Nanobody substitutions against a NIPSNAP protein

The target was a NIPSNAP protein: MNYRAKKIRLLCTIEIVEQWAAFMRAHLPEVEAALRQEGVHHEMWFSGTDDRGLFVIGVMDVDDQPASAAVSAQSQLSVDAVHRQFKSHWDRSSIQDIAMSPQETPHFEGCVLLFEARGQ

The starting nanobody, numbered sequentially along its chain, was: QWQLVESGGGLVQAGGSLRLSCTASGFDASIAVVGWYRQTAGNEREWVAFIIKEGFTVYADSVKGRFTISRDNAKNTVYLQMNSLKPEDTAVYYCAATIEIRGRIKTYWGQGTPVTVSS

Computed backbone of the complex, before any changes:
Amino acid sequence: MNYRAKKIRLLCTIEIVEQWAAFMRAHLPEVEAALRQEGVHHEMWFSGTDDRGLFVIGVMDVDDQPASAAVSAQSQLSVDAVHRQFKSHWDRSSIQDIAMSPQETPHFEGCVLLFEARGQ
Amino acid sequence: QWQLVESGGGLVQAGGSLRLSCTASGFDASIAVVGWYRQTAGNEREWVAFIIKEGFTVYADSVKGRFTISRDNAKNTVYLQMNSLKPEDTAVYYCAATIEIRGRIKTYWGQGTPVTVSS
């Protein structure tokens, strides 16, 4: 397992996060097809709020993250297009890596799991 | 009974415009993810555009810059403004709304509205 997690601060309301997540849950078979194309084994998304505001945590179990990102950028799947549009709400200067335990299911105190998907 | 009804399709010359409407009844479309799909004979439906909030919209590459999706919550209606139409935009256009209530996700489809773009 090669879990990588990123905390990303948002420039939008929680309603946009909830609608994005609802889209992904509604299209989960397509999300899973996208993960297979990208070589991502598992993806999880969490939301949370702290004294600096709203954020998401994206978690991926992936062997070659640069290759996965390149595939996603070129995808014509609706879930990838929606994800790219969701990324327009990211504070990209805020993105930080989060240390992950290789032996535990990813979890974050005070955060809500929005959705998860498996490529294989 | 929960329904989506599309309207606004028809015949138009290349370069023309049409506005499609998708009106929901029996549920509040403002809490739904609403999208447009299109289908040509012998092919699978392909997505065209989605609206999640008024400022959170996404378009297929083939329609970016020509089509605009919008929402009028007072009328419980989603629109697809189609400009600079091309013959390859000829299809039956379907509206779909996805809603989540108490963790259960459900997608409703309209019956479709045909659009023909002549050269």

All structures and changes in binding were predicted by computation, and none was checked by measurement.

1. The first design, with serine in place of Ile52 and tyrosine in place of Phe56 in the binder's CDR2, was expected to be a far weaker binder than the start. Ile52 had rested on target Gln19, and Phe56 among the target's helical residues Ile16, Trp20, Val82, Gln85 and Phe86. The variant could not be placed reliably. Added polarity may have spoiled this packing, but neither substitution could be blamed alone.

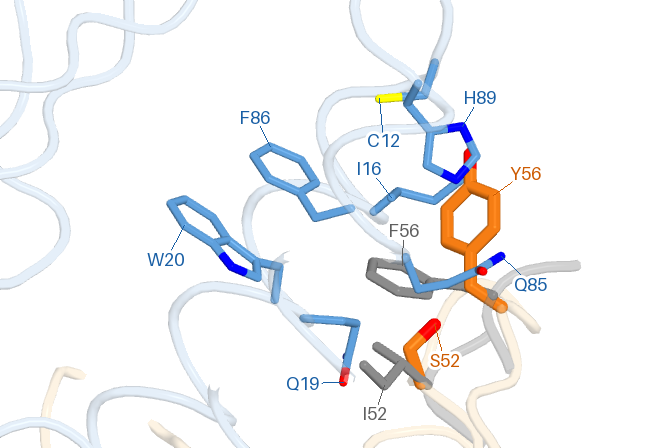
Ser52 and Tyr56 overlaid on the earlier pose near target Ile16, Gln19, Trp20 and Phe86, with old side chains gray, new ones orange and target residues blue. Here and below, any dashes link polar atoms that lie close in one sampled model; the text counts only contacts that most of the models share.

2. Valine in place of Phe50 and asparagine in place of Val58, both in CDR2, were expected to make a much weaker binder than the start. Phe50 had met target Phe23, while Val58 had touched target Ala81, Val82 and Gln85. No dependable complex emerged, plausibly because one nonpolar side chain shrank and the other turned polar.

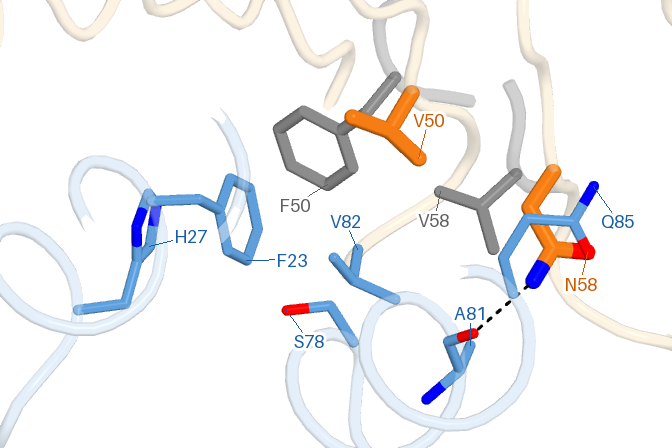
Val50 and Asn58 with target Phe23, Ala81, Val82 and Gln85.

3. With aspartate in place of Glu100 in CDR3, the nanobody was expected to bind about as well as the start, which was retained. Glutamate had formed a salt bridge with target Arg25, whereas the shorter aspartate made no lasting contact. That bridge therefore seemed to contribute little.

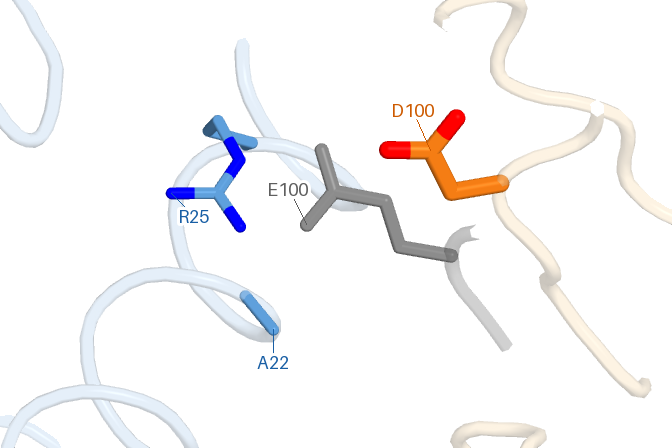
Aspartate at binder position 100 with target Ala22 and Arg25.

4. Aspartate in place of Ile105 in CDR3 was expected to give a far weaker binder than the start. Isoleucine had covered target Ala26, and the variant's placement was uncertain. An alanine methyl group offers a charge nothing in exchange for lost water, which may explain the cost.

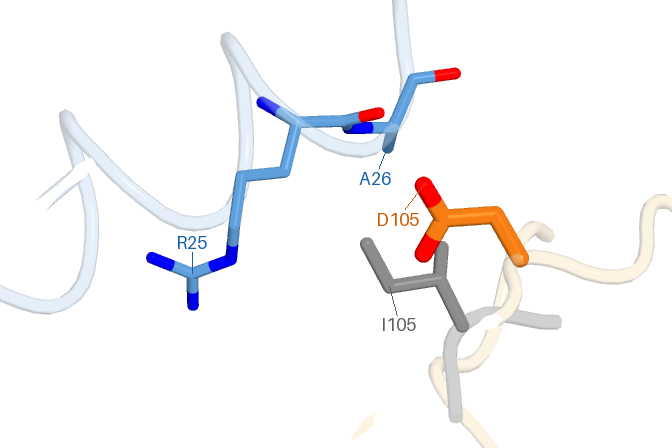
Aspartate at binder position 105 with target Arg25 and Ala26.

5. A design with proline in place of Ala32 in CDR1 and glutamine in place of Phe56 was expected to be a much weaker binder than the start. Ala32 had made no consistent contact, while Phe56 had filled a largely hydrophobic site. No trustworthy arrangement was found. Either losing the ring or constraining the loop with proline could have been responsible.

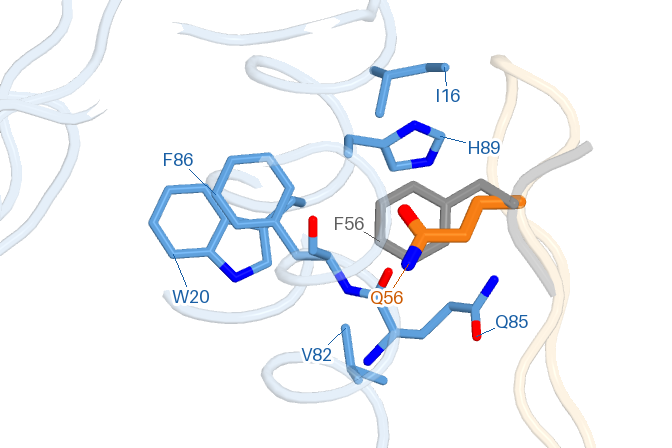
Gln56 overlaid on the earlier pose near target Ile16, Trp20, Val82 and Phe86.

6. Serine in place of Val33 in CDR1, together with glutamate in place of Ile105, was expected to yield a weaker binder than the start. The original residues had lain against target Phe23 and Ala26, respectively. Polar replacements probably suited those nonpolar partners poorly, although the new contacts could not be established.

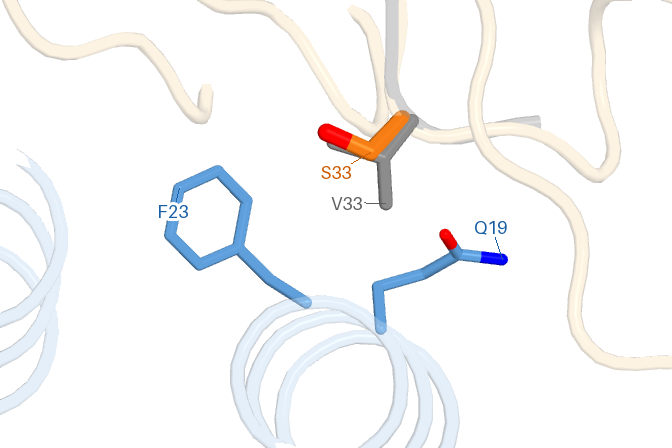
Ser33 overlaid on the earlier pose near target Gln19 and Phe23.

7. Putting glutamate in place of Phe50 and serine in place of Ile52 was expected to produce a far weaker binder than the start. The side chains that had met target Phe23 and Gln19 were gone, and the model settled on no clear position. A carboxylate was probably a poor substitute for a ring beside target Phe23, though its effect was not isolated.

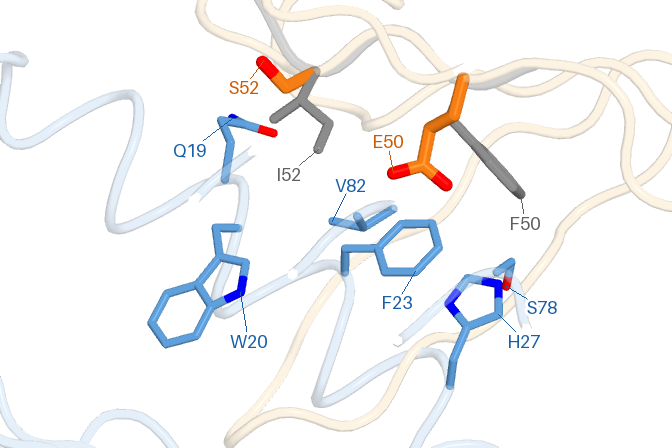
Glu50 and Ser52 overlaid on the earlier pose near target Gln19, Phe23 and His27.

8. The design carrying leucine in place of Val33 and tyrosine in place of Phe56 was expected to be a much weaker binder than the start. Its contacts were unresolved. Leucine may have fitted badly where valine had met target Phe23, or tyrosine's hydroxyl may have disturbed the ring's fit near target Ile16 and Val82.

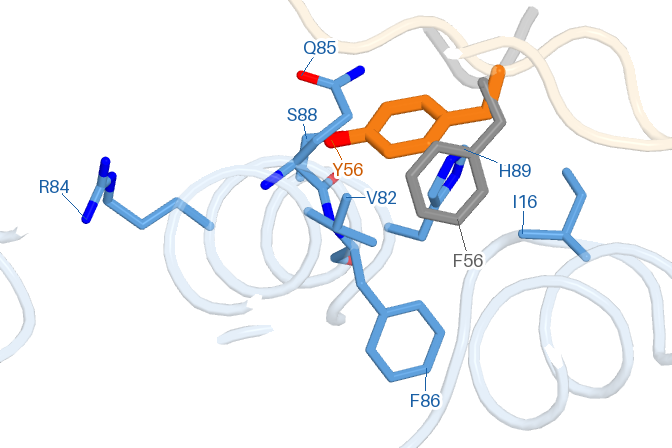
Tyr56 overlaid on the earlier pose near target Ile16, Val82, Gln85 and Phe86.

9. Serine in place of Gly55 in CDR2 was expected to make a stronger binder than the start, and this became the best design so far. Glycine had only grazed target Gln85, and serine only grazed target Gln19, so these contacts did not explain the gain. Serine may have steadied the loop. In this design, binder Phe50 also reached target His27 and Ser78, and binder Ile52 reached target Phe23 and Val82.

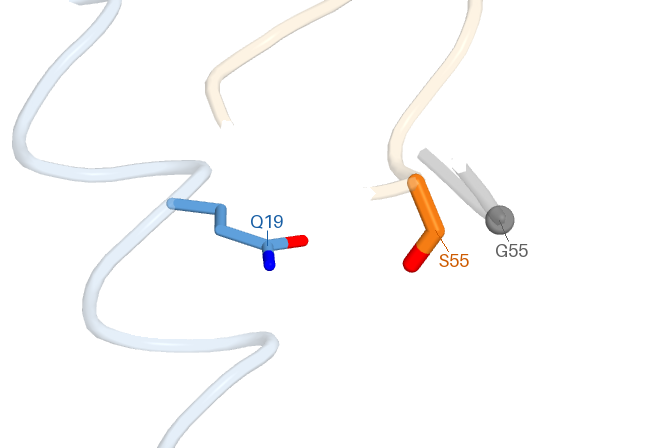
Ser55 near target Gln19, with the earlier binder overlaid on the variant's pose.

10. With threonine in place of Ile52 and tyrosine in place of Lys53, the nanobody was expected to be a far weaker binder than the Ser55 design. Ile52 had spanned target Gln19, Phe23 and Val82, and Lys53 had leaned on target Ala22. The variant had no reliable placement, leaving reduced hydrophobic packing and an awkward new ring as possible causes.

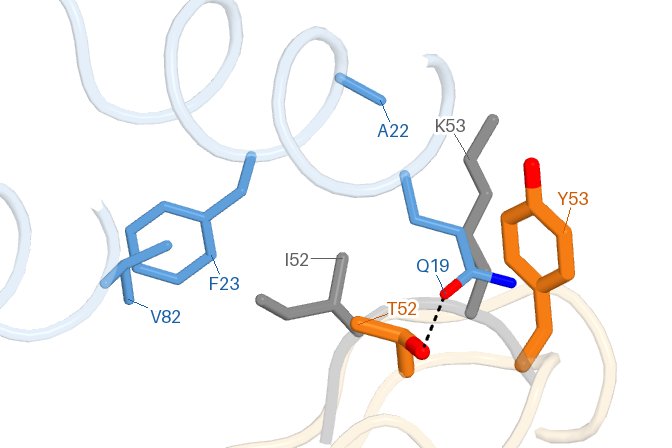
Thr52 and Tyr53 with target Gln19, Ala22, Phe23 and Val82.

11. Leucine in place of Phe50 and tyrosine in place of Phe56 were expected to give a weaker binder than the best design so far. Leucine still touched target Phe23 but no longer reached His27 or Ser78. Tyrosine traded target Ile16 for Phe86 and formed backbone-involving hydrogen bonds with target Gln19, Val82 and Phe86. Elsewhere, binder Val33 and Val58 gained packing, while binder Thr98 left target Ala26. The new interactions apparently did not repay the losses.

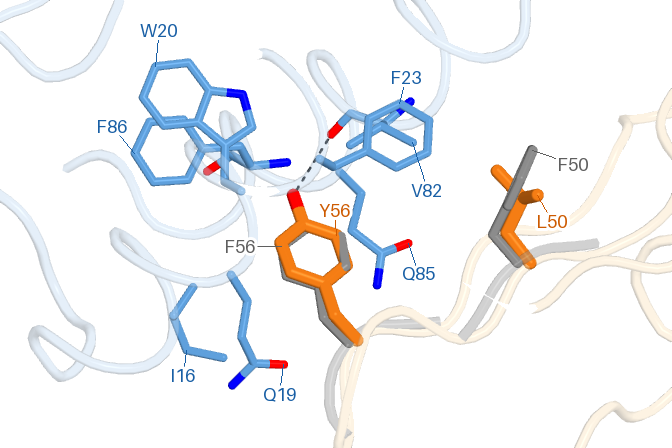
Leu50 and Tyr56 with target Gln19, Phe23, Val82 and Phe86.

12. A design with leucine in place of Thr98 in CDR3 was expected to be a far weaker binder than the best design so far. Leucine kept threonine's contact with target Ala26 and added His27, but binder Ile52 lost target Val82. The extra bulk may have shifted the nanobody, although these modest changes hardly explained so large a drop.

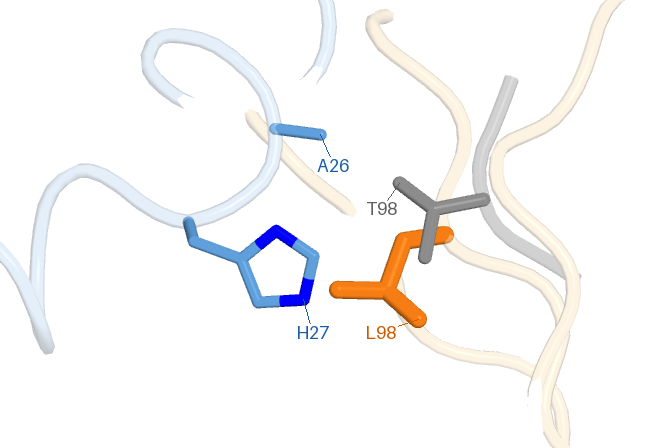
Leucine at binder position 98 with target Ala26 and His27.

13. Asparagine in place of Phe50, paired with valine in place of Ile105, was expected to yield a much weaker binder than the best design so far. Phe50 had contacted target Phe23, His27 and Ser78, and Ile105 target Ala26. The new complex was too uncertain to interpret. Losing the aromatic ring was the more drastic chemical change and seemed the likelier cause.

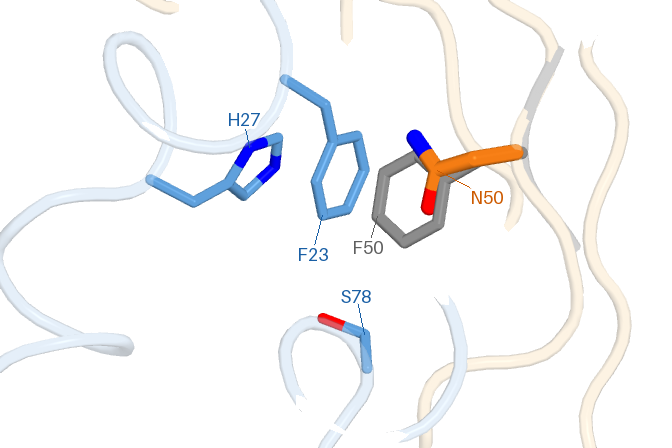
Asparagine at binder position 50 with target Phe23, His27 and Ser78.

14. Serine in place of Lys53 and isoleucine in place of Thr57, both in CDR2, were expected to make a stronger binder than the best design so far, and both were carried forward with Ser55. Position 53 exchanged packing on target Ala22 for a hydrogen bond to target Gln19, while position 57 kept its backbone hydrogen bond to target Gln85. Binder Val58 moved from target Ala81 to Gln85, and framework Asp61 gained a hydrogen bond to target Gln76. Neither substitution could be credited separately.

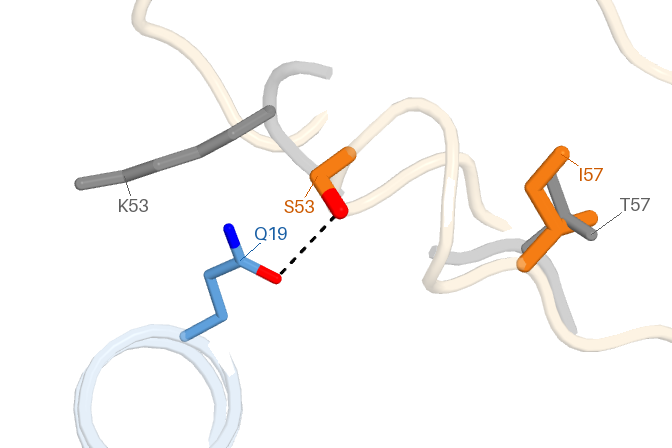
Ser53 and Ile57 with target Gln19, the earlier binder overlaid on the variant's pose.

15. With valine in place of Ile105 and serine in place of Thr107, the nanobody was expected to be comparable to the best design so far, and neither was kept. Valine preserved the contact with target Ala26, position 107 still had no steady partner, and binder Glu100 added packing against target Arg25. A smaller nonpolar residue thus appeared sufficient at 105, pointing to Asn50 as the problem in design 13.

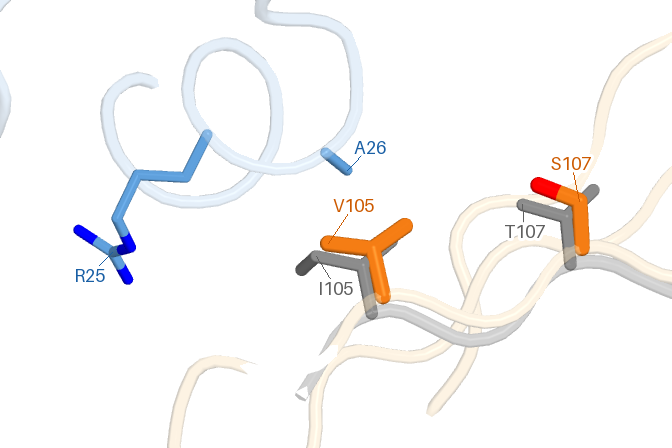
Val105 and Ser107 with target Arg25 and Ala26.

16. Aspartate in place of Ser53 was expected to leave binding about level with the best design so far, so serine stayed. Aspartate gave up the hydrogen bond to target Gln19 and merely brushed target Ile16. Binder Ile31, Ala32 and Val33 picked up contacts with Gln19, while binder Trp47 and Ile52 lost some packing. These changes may have offset one another.

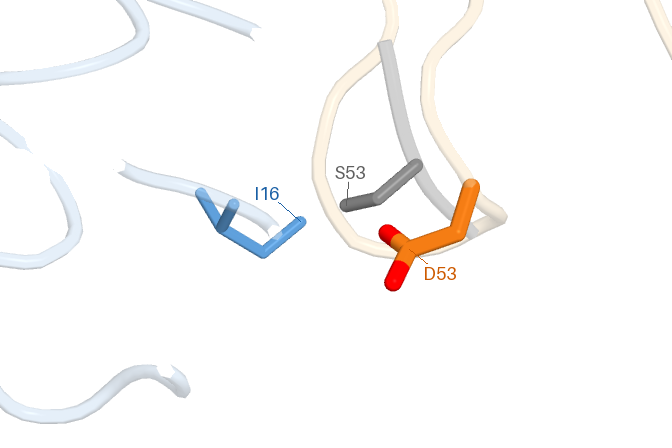
Asp53 near target Ile16, with the earlier binder overlaid on the variant's pose.

17. Isoleucine in place of Val33 and tyrosine in place of Lys106 were expected to give a stronger binder than the best design so far, and both were kept. Isoleucine retained target Phe23 and also reached Ala22, whereas CDR3 position 106 had no stable contact before or after. Binder Ser53 and Ile105 gained packing on target Gln19 and Arg25, respectively, and binder Phe56 lost Gln19. Fuller packing at 33 was a plausible cause, but it was not tested alone.

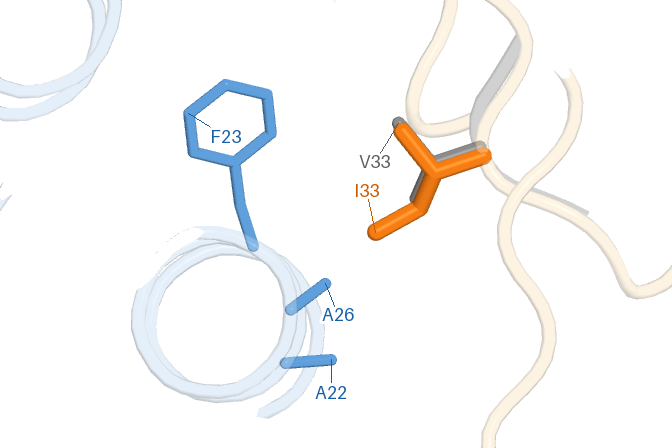
Isoleucine at binder position 33 with target Ala22, Phe23 and Ala26.

Design 17 ranked best overall and was expected to be a far stronger binder than the start, with a confidently modelled interface. It carried Ile33, Ser53, Ser55, Ile57 and Tyr106.

Its sequence was: QWQLVESGGGLVQAGGSLRLSCTASGFDASIAIVGWYRQTAGNEREWVAFIISESFIVYADSVKGRFTISRDNAKNTVYLQMNSLKPEDTAVYYCAATIEIRGRIYTYWGQGTPVTVSS

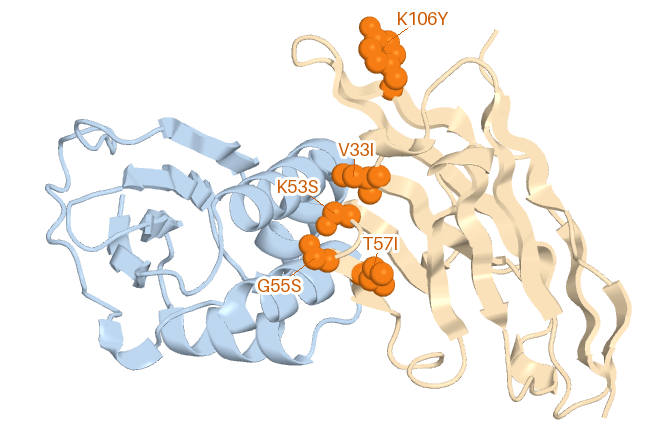
The whole final complex, with the target pale blue, the binder pale orange and side chains differing from the start as orange spheres.

The predictions favored a mostly nonpolar binder surface against the target's helices. Binder Phe50, Ile52 and Ile33 gathered around target Phe23, binder Phe56 lay against target Ile16, Trp20, Val82 and Gln85, and binder Val58 shared the last two. Framework Trp47, never varied, contacted target Gln76, Leu77, Ser78 and Ala81. Beside target Ala26, the predictions favored threonine over leucine at binder position 98, and isoleucine or valine at 105. They also favored serine at 55 and the pairs Ser53 with Ile57 and Ile33 with Tyr106, while tolerating aspartate at 53 or 100.

The clearest things to avoid were a negative charge at 105 and leucine at 98. Every design that replaced Phe50, Ile52, Phe56 or Val58 was also expected to be a weaker binder, even with tyrosine at 56, although each carried two substitutions. Extra contacts and hydrogen bonds did not reliably improve predicted binding when existing packing was disturbed.